# A nanobody against a YecA family protein

The starting design was a nanobody modelled against a YecA family protein from Oleispira, lying across two helices and the loop between them. The structures and binding outcomes described here were all calculated, and none came from an experiment.

Target sequence: MQKNISIPFHQFANAMVTISALGSPSGLHGWLTGYLSTGARLDDAQWQVEAENYLETPEALPKPVQSLMTIFYGWVLQGLKNESMNFTLFLPESDDAELSQQVDAMAQWCKGFLDGFGAAGKISGKLDAETREVLQHFDAFSQVELTADDSPEDSEDLLHELVEHARVAALTVFLAFNQPESGETKIIDEDAPSGSGQLH

Starting nanobody: QVQLQESGGGLVQAGGSLRLSCAASGITGIIFRVAWYRQTPGKQRERIAIISVLIDPDYVDSVKGRFTISRDDAKNTMYLQMNSLIPEDTAVYYCNLKLIELKRIESFWGRGTQVTVSS

Structure prediction before any mutation:
Amino acid sequence: MQKNISIPFHQFANAMVTISALGSPSGLHGWLTGYLSTGARLDDAQWQVEAENYLETPEALPKPVQSLMTIFYGWVLQGLKNESMNFTLFLPESDDAELSQQVDAMAQWCKGFLDGFGAAGKISGKLDAETREVLQHFDAFSQVELTADDSPEDSEDLLHELVEHARVAALTVFLAFNQPESGETKIIDEDAPSGSGQLH
Amino acid sequence: QVQLQESGGGLVQAGGSLRLSCAASGITGIIFRVAWYRQTPGKQRERIAIISVLIDPDYVDSVKGRFTISRDDAKNTMYLQMNSLIPEDTAVYYCNLKLIELKRIESFWGRGTQVTVSS
């Protein structure tokens, strides 16, 4: 068992299909990453509302899916806080998806990040130049379409480069806005889904 | 209409140094990666150095510690400082840009500049 909980993409995506979600699993991961990158946090009730809104489900989330969303929140936040490396974009595996689907998922992830970053509403002052560049790059990446239909190898290399760029960029923003100020003193249950705010 | 022009190549003795420049014009999109490649006769082009706005420079092992890539965004110019040159560094050196324009990723190449390291 890994030290951290790992959520397999295909299992998560299947759950989303079962509830007729219109929102993308990759986009949801991007959205939450963008939101958390601002330093903003959600308690579980707030997160359930935001996740339901993003997924555009026709009905309220069933209890098992609500539990999955709670675990998902903690998992994403823990990945972002793990200074040693382990945050990755939540994307379909190459053996589960065509290359064009992986590119689309990466673009949806970047669009999600922008939406979540904006939804947090925490940026009241000027953004530093590095953050502005990240947002500009994510805007461009969110619009990328598969164009290398005559060379699958070049498209795979490009996808790998874009994904790595997005990963580093997201961590850069997270670190910029998630520095412990004087508040680092009270982290008792830092992983708790949405309930981490109760540490205050 | 993006055009890349390399300069600074030439003949140099082993142990010497050269500084390559790559000037870009006609940029109409968002540049997210710049790189230096080299090619010896009979081999494929090898990416030897890469830099982007957000990612620290990276190098292949054979040039790490000897070569330094940098960029001057105000001048749309990229550089490769090559120190401690060895005969195995003899190659045509190319600069490469990747950018996003009109929802497409485009790759542009310079004409190349010859570097010859004599023993």

Numbering runs sequentially along each chain, without an antibody scheme, so residues numbered above 119 always belong to the target.

In CDR1, Phe32 rested on the target's Phe141 and Leu162. CDR2 reached His137, His165 and their neighbours, while CDR3 followed the loop around Val144. The binder's Arg33, Arg47 and Lys98 formed salt bridges with Glu161. Each mutant was built from the best design so far, the parent sequence, and compared with it.

## I100Y/R104Q

In CDR3, Ile100 had packed against the target's Ala140, Phe141 and Val144, and Arg104 against Thr147. Predicted binding was reduced, and no reliable complex emerged. Tyrosine may have been too bulky for that nonpolar patch, though the lost charge could also have mattered.

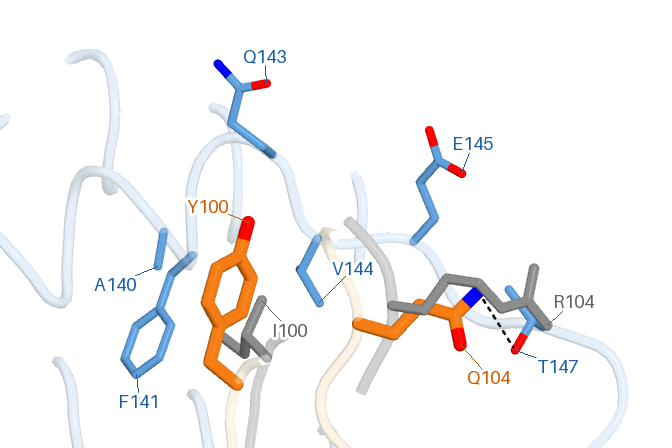
I100Y/R104Q near the target's Phe141, Val144 and Thr147, with old side chains gray, new ones orange and target residues blue. Dashes in these pictures mark polar contacts in a single prediction; the text goes by what most predictions agree on, which may be fewer bonds.

## I30N/I55Y/I105Y

These isoleucines had touched the target's Gln136 (Ile30), His165 and Val168 (Ile55), and Val144, Leu158 and Leu162 (Ile105). The predicted effect was negative. With the mutant's placement uncertain, no single mutation could be blamed.

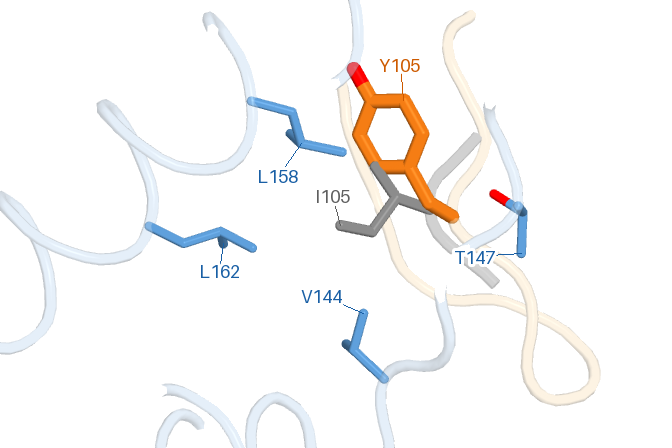
I105Y, overlaid on the parent's pose, near the target's Val144, Leu158 and Leu162.

## F32W/R33H

Phe32 had sat on Phe141 and Leu162, with Arg33 paired to Glu161. Predicted affinity was much higher, and this mutant became the parent sequence. Trp32 kept the old contacts and added Glu161 and His165, while His33 only grazed Glu161. The broader ring plausibly outweighed the lost salt bridge, although the mutations were not separated.

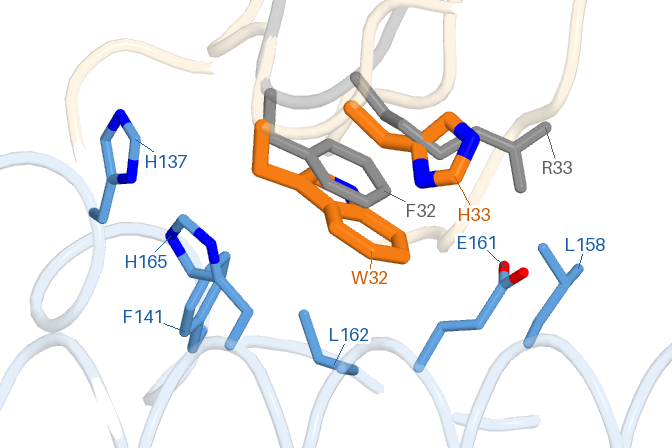
F32W/R33H beside the target's Phe141, Glu161, Leu162 and His165.

## K98R/I105W

In CDR3, Lys98 had touched Leu158 and paired with Glu161, while Ile105 lay on Val144, Leu158 and Leu162. Predicted binding was reduced. Trp105 reached further, to the target's Val103, Leu146, Ser155 and Leu159, but Arg98 made no salt bridge. The extra packing apparently did not compensate.

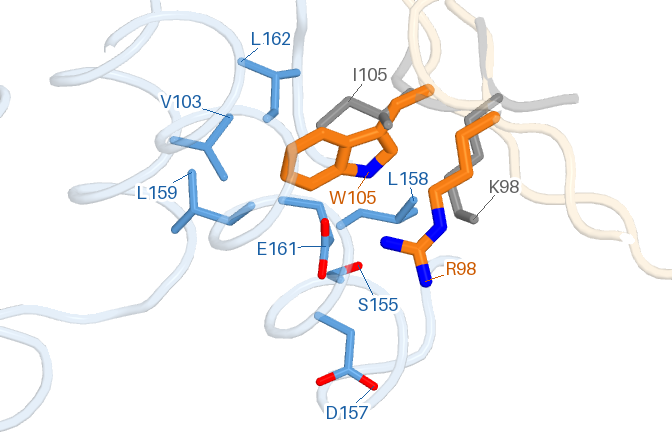
K98R/I105W near the target's Leu158, Leu159 and Glu161.

## W32L/V53L/I105W

Trp32 had spanned Phe141, Glu161, Leu162 and His165; Val53, in CDR2, had touched Glu133; and Ile105 still lay on its nonpolar patch. The predicted effect was strongly negative. No dependable pose remained to explain it.

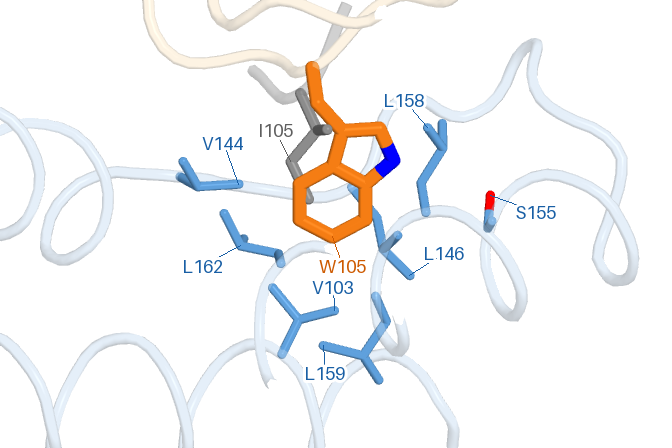
I105W among the target's Val144, Leu146, Leu158 and Leu162.

## W32L/V53L/L54Y

The same mutations at 32 and 53 now accompanied a change to Leu54, which had touched Val134, His165 and Ala169. Predicted binding was improved, and all three were carried forward.

Tyr54 added packing on His137 and Val168, a hydrogen bond to His137 and a backbone hydrogen bond to His165. Leu53 moved onto His137, and Leu32 kept only Leu162. His33 now hydrogen-bonded to Glu161, while Lys98 lost its salt bridge. Since both leucines had appeared in the previous mutant, tyrosine was the likeliest contributor: its ring could cover nonpolar surface while its hydroxyl found a polar partner.

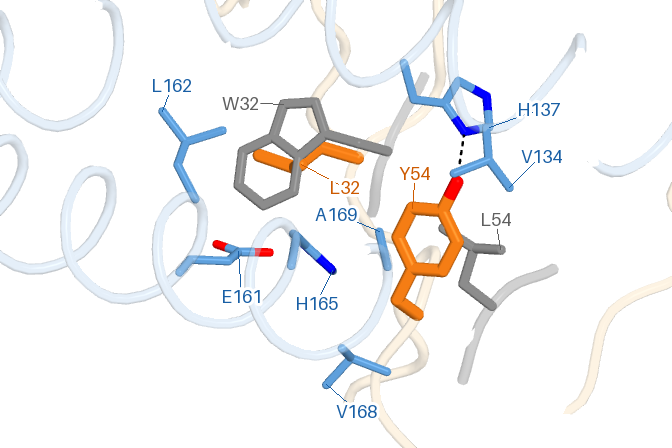
L54Y and W32L near the target's His137, Leu162, His165 and Val168.

## L32Y/Y54N

Leu32 had touched Leu162, and Tyr54 had bridged the helices bearing His137 and His165. Predicted affinity was far lower, with no trustworthy pose. Asparagine can hydrogen-bond, but probably lacked the ring's reach and surface.

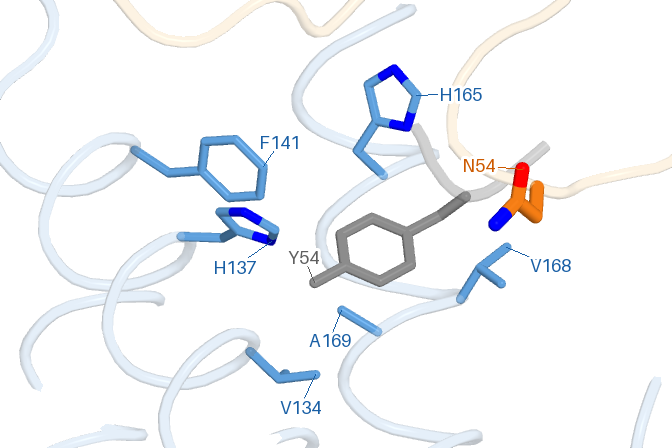
Y54N, overlaid on the parent's pose, near the target's Val134, His137 and His165.

## L32Y/R104G

This mutant replaced Leu32, on Leu162, and Arg104, on Thr147. Predicted binding was sharply reduced, and the binder found no convincing position. Tyr32 was shared with the previous mutant, suggesting a poorly accommodated hydroxyl, though glycine might also have loosened CDR3.

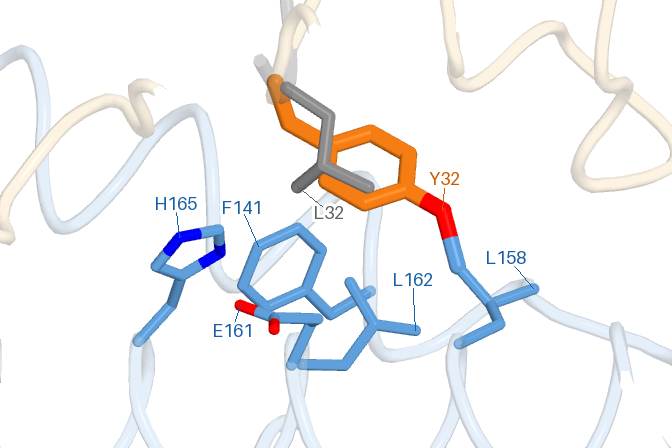
L32Y near the target's Phe141, Glu161 and Leu162.

## Y54K/I100V/K103Y

Tyr54 had bridged the helices and Ile100 had covered Ala140, Phe141 and Val144. Lys103 had touched Gln143 and made a backbone-to-backbone hydrogen bond with Glu145. The predicted effect was strongly negative, leaving no reliable pose. A charged lysine beside Val134 and Val168 was one plausible cost.

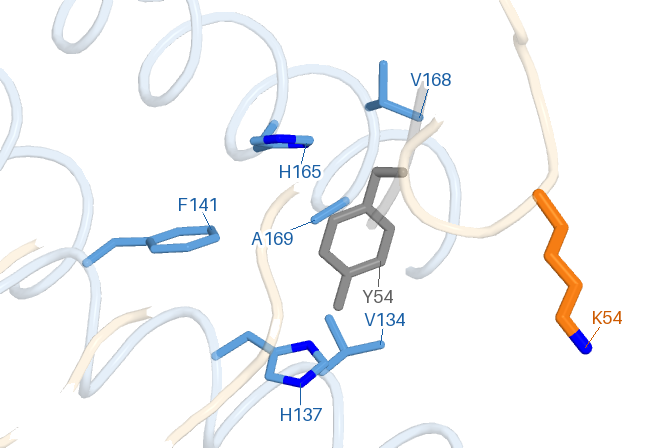
Y54K, overlaid on the parent's pose, near the target's Val134, His137 and Val168.

## Y54F/I55M

In CDR2, Tyr54 had hydrogen-bonded to His137 and His165, and Ile55 had packed on Glu164 and His165. Predicted affinity was much lower. Phe54 retained most of the packing but neither hydrogen bond, and Met55 touched only Val168. Even with Lys98's salt bridge restored, the ring seemed to need its hydroxyl, although methionine may have shared the blame.

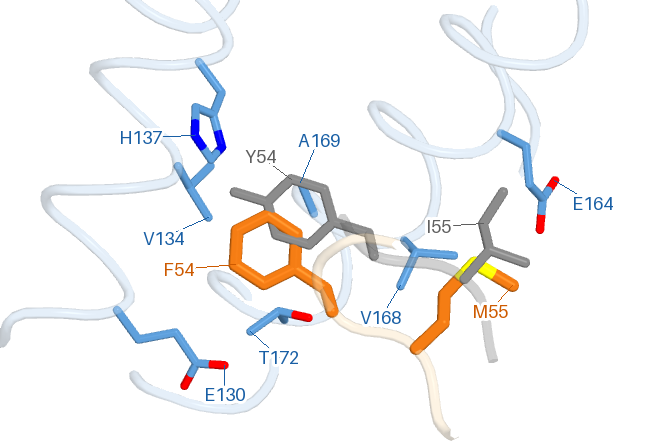
Y54F/I55M near the target's Val134, His137, Glu164 and Val168.

## L102G/I105W

In CDR3, Leu102 had made no lasting contact, while Ile105 had touched Val144, Leu158 and Leu162. Predicted binding was improved, giving a new parent sequence.

Trp105 packed on Val144, Leu146, Asp150 and Leu158, and Gly102 brushed Ala140, Gln143 and Val144. Lys98 regained its salt bridge, and Leu53 added Phe141 and His165. Tryptophan had fared differently in earlier mutants, so glycine's flexibility may have helped the loop seat the large ring.

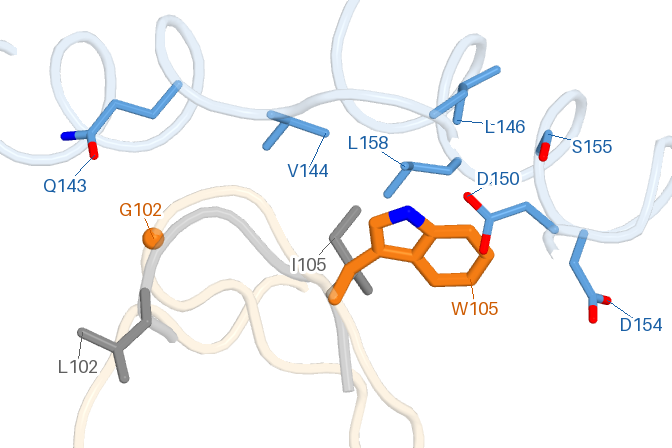
L102G/I105W near the target's Val144, Leu146, Asp150 and Leu158.

## L53F/G102R

Leu53 had nestled against His137, Phe141 and His165, while Gly102 skimmed the target around Gln143. The predicted effect was strongly negative. Phe53 kept His137 but traded the others for Glu133, Arg102 found no stable partner, and Lys103 lost a salt bridge to Glu145. Either larger side chain may have shifted its loop.

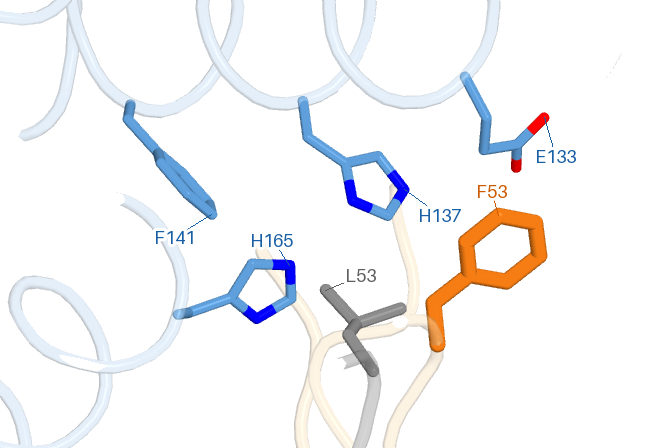
L53F near the target's Glu133, His137, Phe141 and His165.

## Y54F/G102E

Tyr54 had hydrogen-bonded to His137, and Gly102 had lain close to the target. Predicted binding was greatly reduced. Phe54 lost His137 altogether, Glu102 made no lasting contact, and Leu53 left Phe141 and His165. This again pointed to the hydroxyl, though a glutamate near an acidic surface could also have hurt.

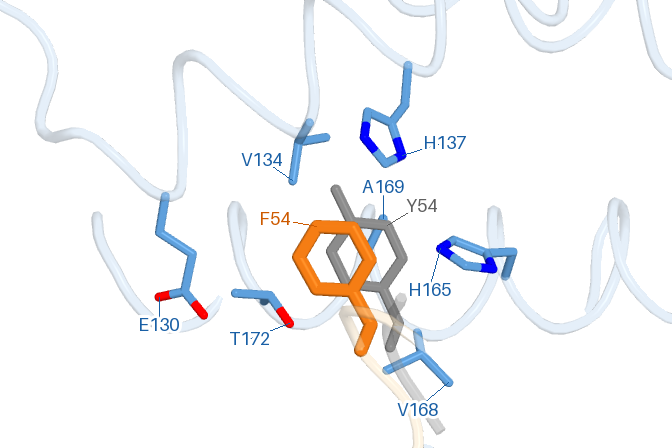
Y54F near the target's Val134, His137 and His165.

## I30Y/L32W/Y54I

Ile30 had touched His137, Leu32 had met Phe141, Glu161, Leu162 and His165, and Tyr54 still bridged the helices. Predicted affinity was far lower, without a credible pose. Trp32 had suited an earlier parent, so suspicion fell on losing Tyr54 or on crowding CDR1 with two large rings.

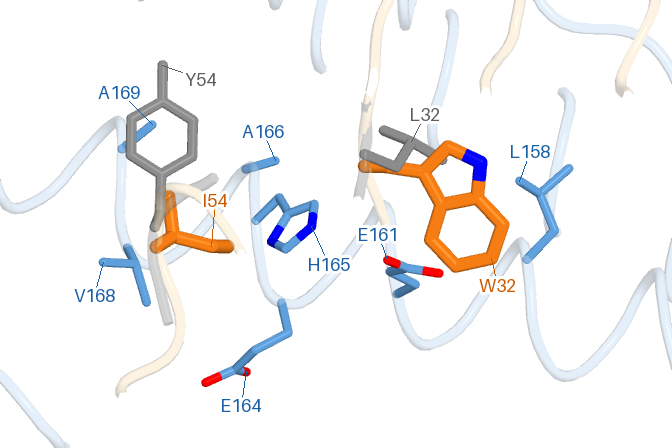
Y54I and L32W, overlaid on the parent's pose, near the target's Glu161, His165 and Val168.

## I100T/G102Y

Ile100 had packed on Phe141, Val144 and Leu162, with Gly102 close by. The predicted effect was strongly negative, and the placement unreliable. Threonine probably suited that oily patch poorly, while tyrosine may have crowded the loop.

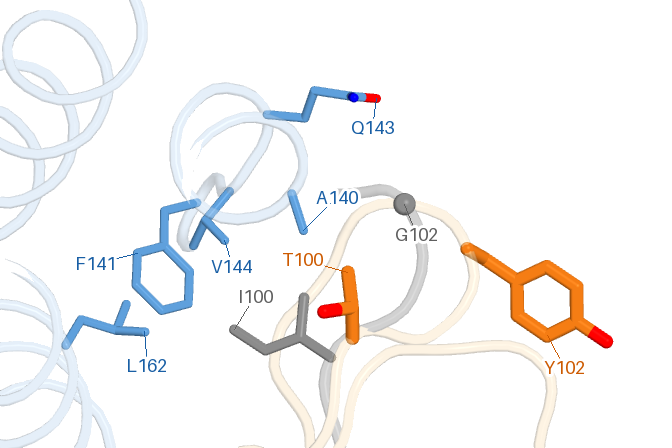
I100T/G102Y near the target's Phe141, Gln143, Val144 and Leu162.

## I30Q/Y54V

Ile30 and Tyr54 had both leaned on His137. Predicted binding was much reduced, with no well-defined complex. Valine presumably could neither span the helices nor replace the hydrogen bond.

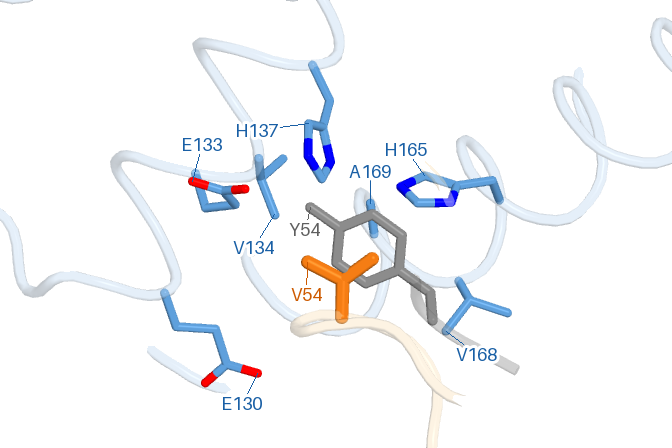
Y54V near the target's Val134, His137, His165 and Val168.

## I55G/R104Y

Ile55 had packed on Glu164 and His165, while Arg104 had bonded to the backbone of Glu145 and paired with Asp150. Predicted affinity was much lower. Neither replacement held a contact, and Lys103's salt bridge disappeared too. Lost packing and lost charge pairing probably both contributed.

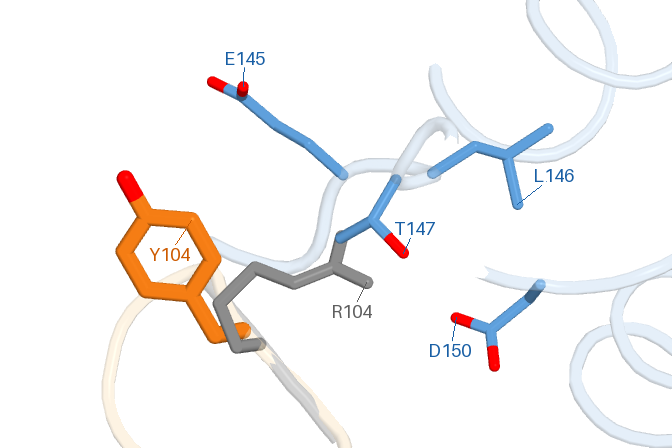
R104Y near the target's Glu145, Thr147 and Asp150.

## I30L/V34M

In CDR1, Ile30 had touched His137, and Val34 had no lasting target contact. The predicted effect was positive, and both mutations were kept. Leu30 stayed on His137, Met34 remained off the interface, and Ile100 lost Leu162. The contacts did not explain the gain.

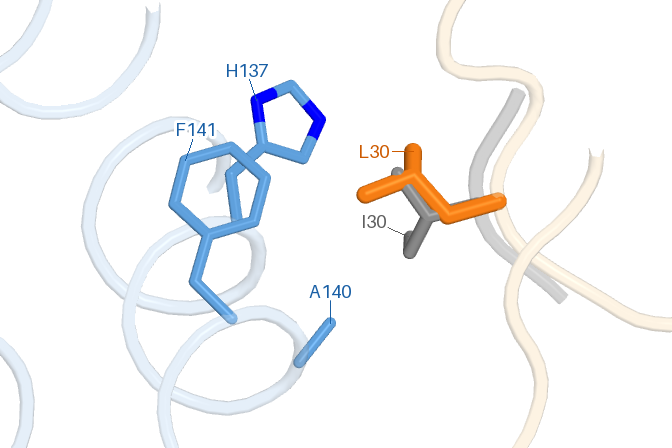
I30L near the target's His137, Ala140 and Phe141.

## What this target wanted

That last mutant was the best overall, with a confidently modelled interface and much higher predicted affinity than the start. It carried I30L/F32L/R33H/V34M/V53L/L54Y/L102G/I105W.

Final nanobody: QVQLQESGGGLVQAGGSLRLSCAASGITGLILHMAWYRQTPGKQRERIAIISLYIDPDYVDSVKGRFTISRDDAKNTMYLQMNSLIPEDTAVYYCNLKLIEGKRWESFWGRGTQVTVSS

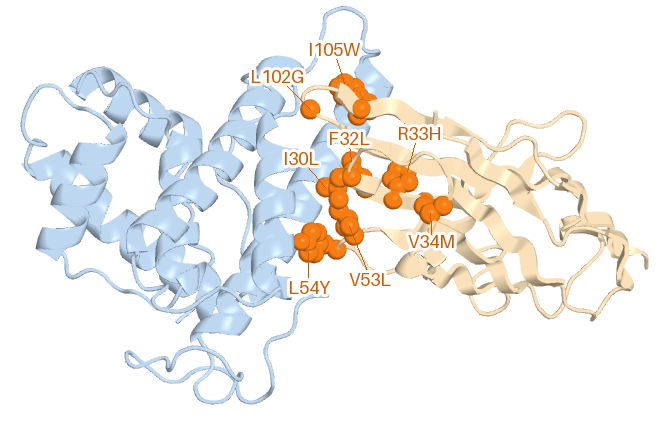
The final complex, with the target pale blue, the binder pale orange and side chains that differ from the start as orange spheres.

Because mutations always came in groups, preferences at single positions remained inferences. Most consistently, the predictions favored tyrosine at binder position 54, packed between the helices and hydrogen-bonded to the target's His137. Around it they favored aliphatic side chains: Leu30 and Leu53 on His137, Leu32 on Leu162, Ile55 on Glu164 and His165, and Ile100 on Phe141 and Val144. Trp105, against Leu146 and Leu158, was favored in the company of Gly102.

The target's acidic residues were best met by His33 and Lys98 at Glu161, Lys103 at Glu145 and Arg104 at Asp150. The predictions argued against replacing Tyr54, even with phenylalanine, putting tyrosine at 32, adding polarity at 100, restoring a side chain at 102, or removing CDR3's positive charges.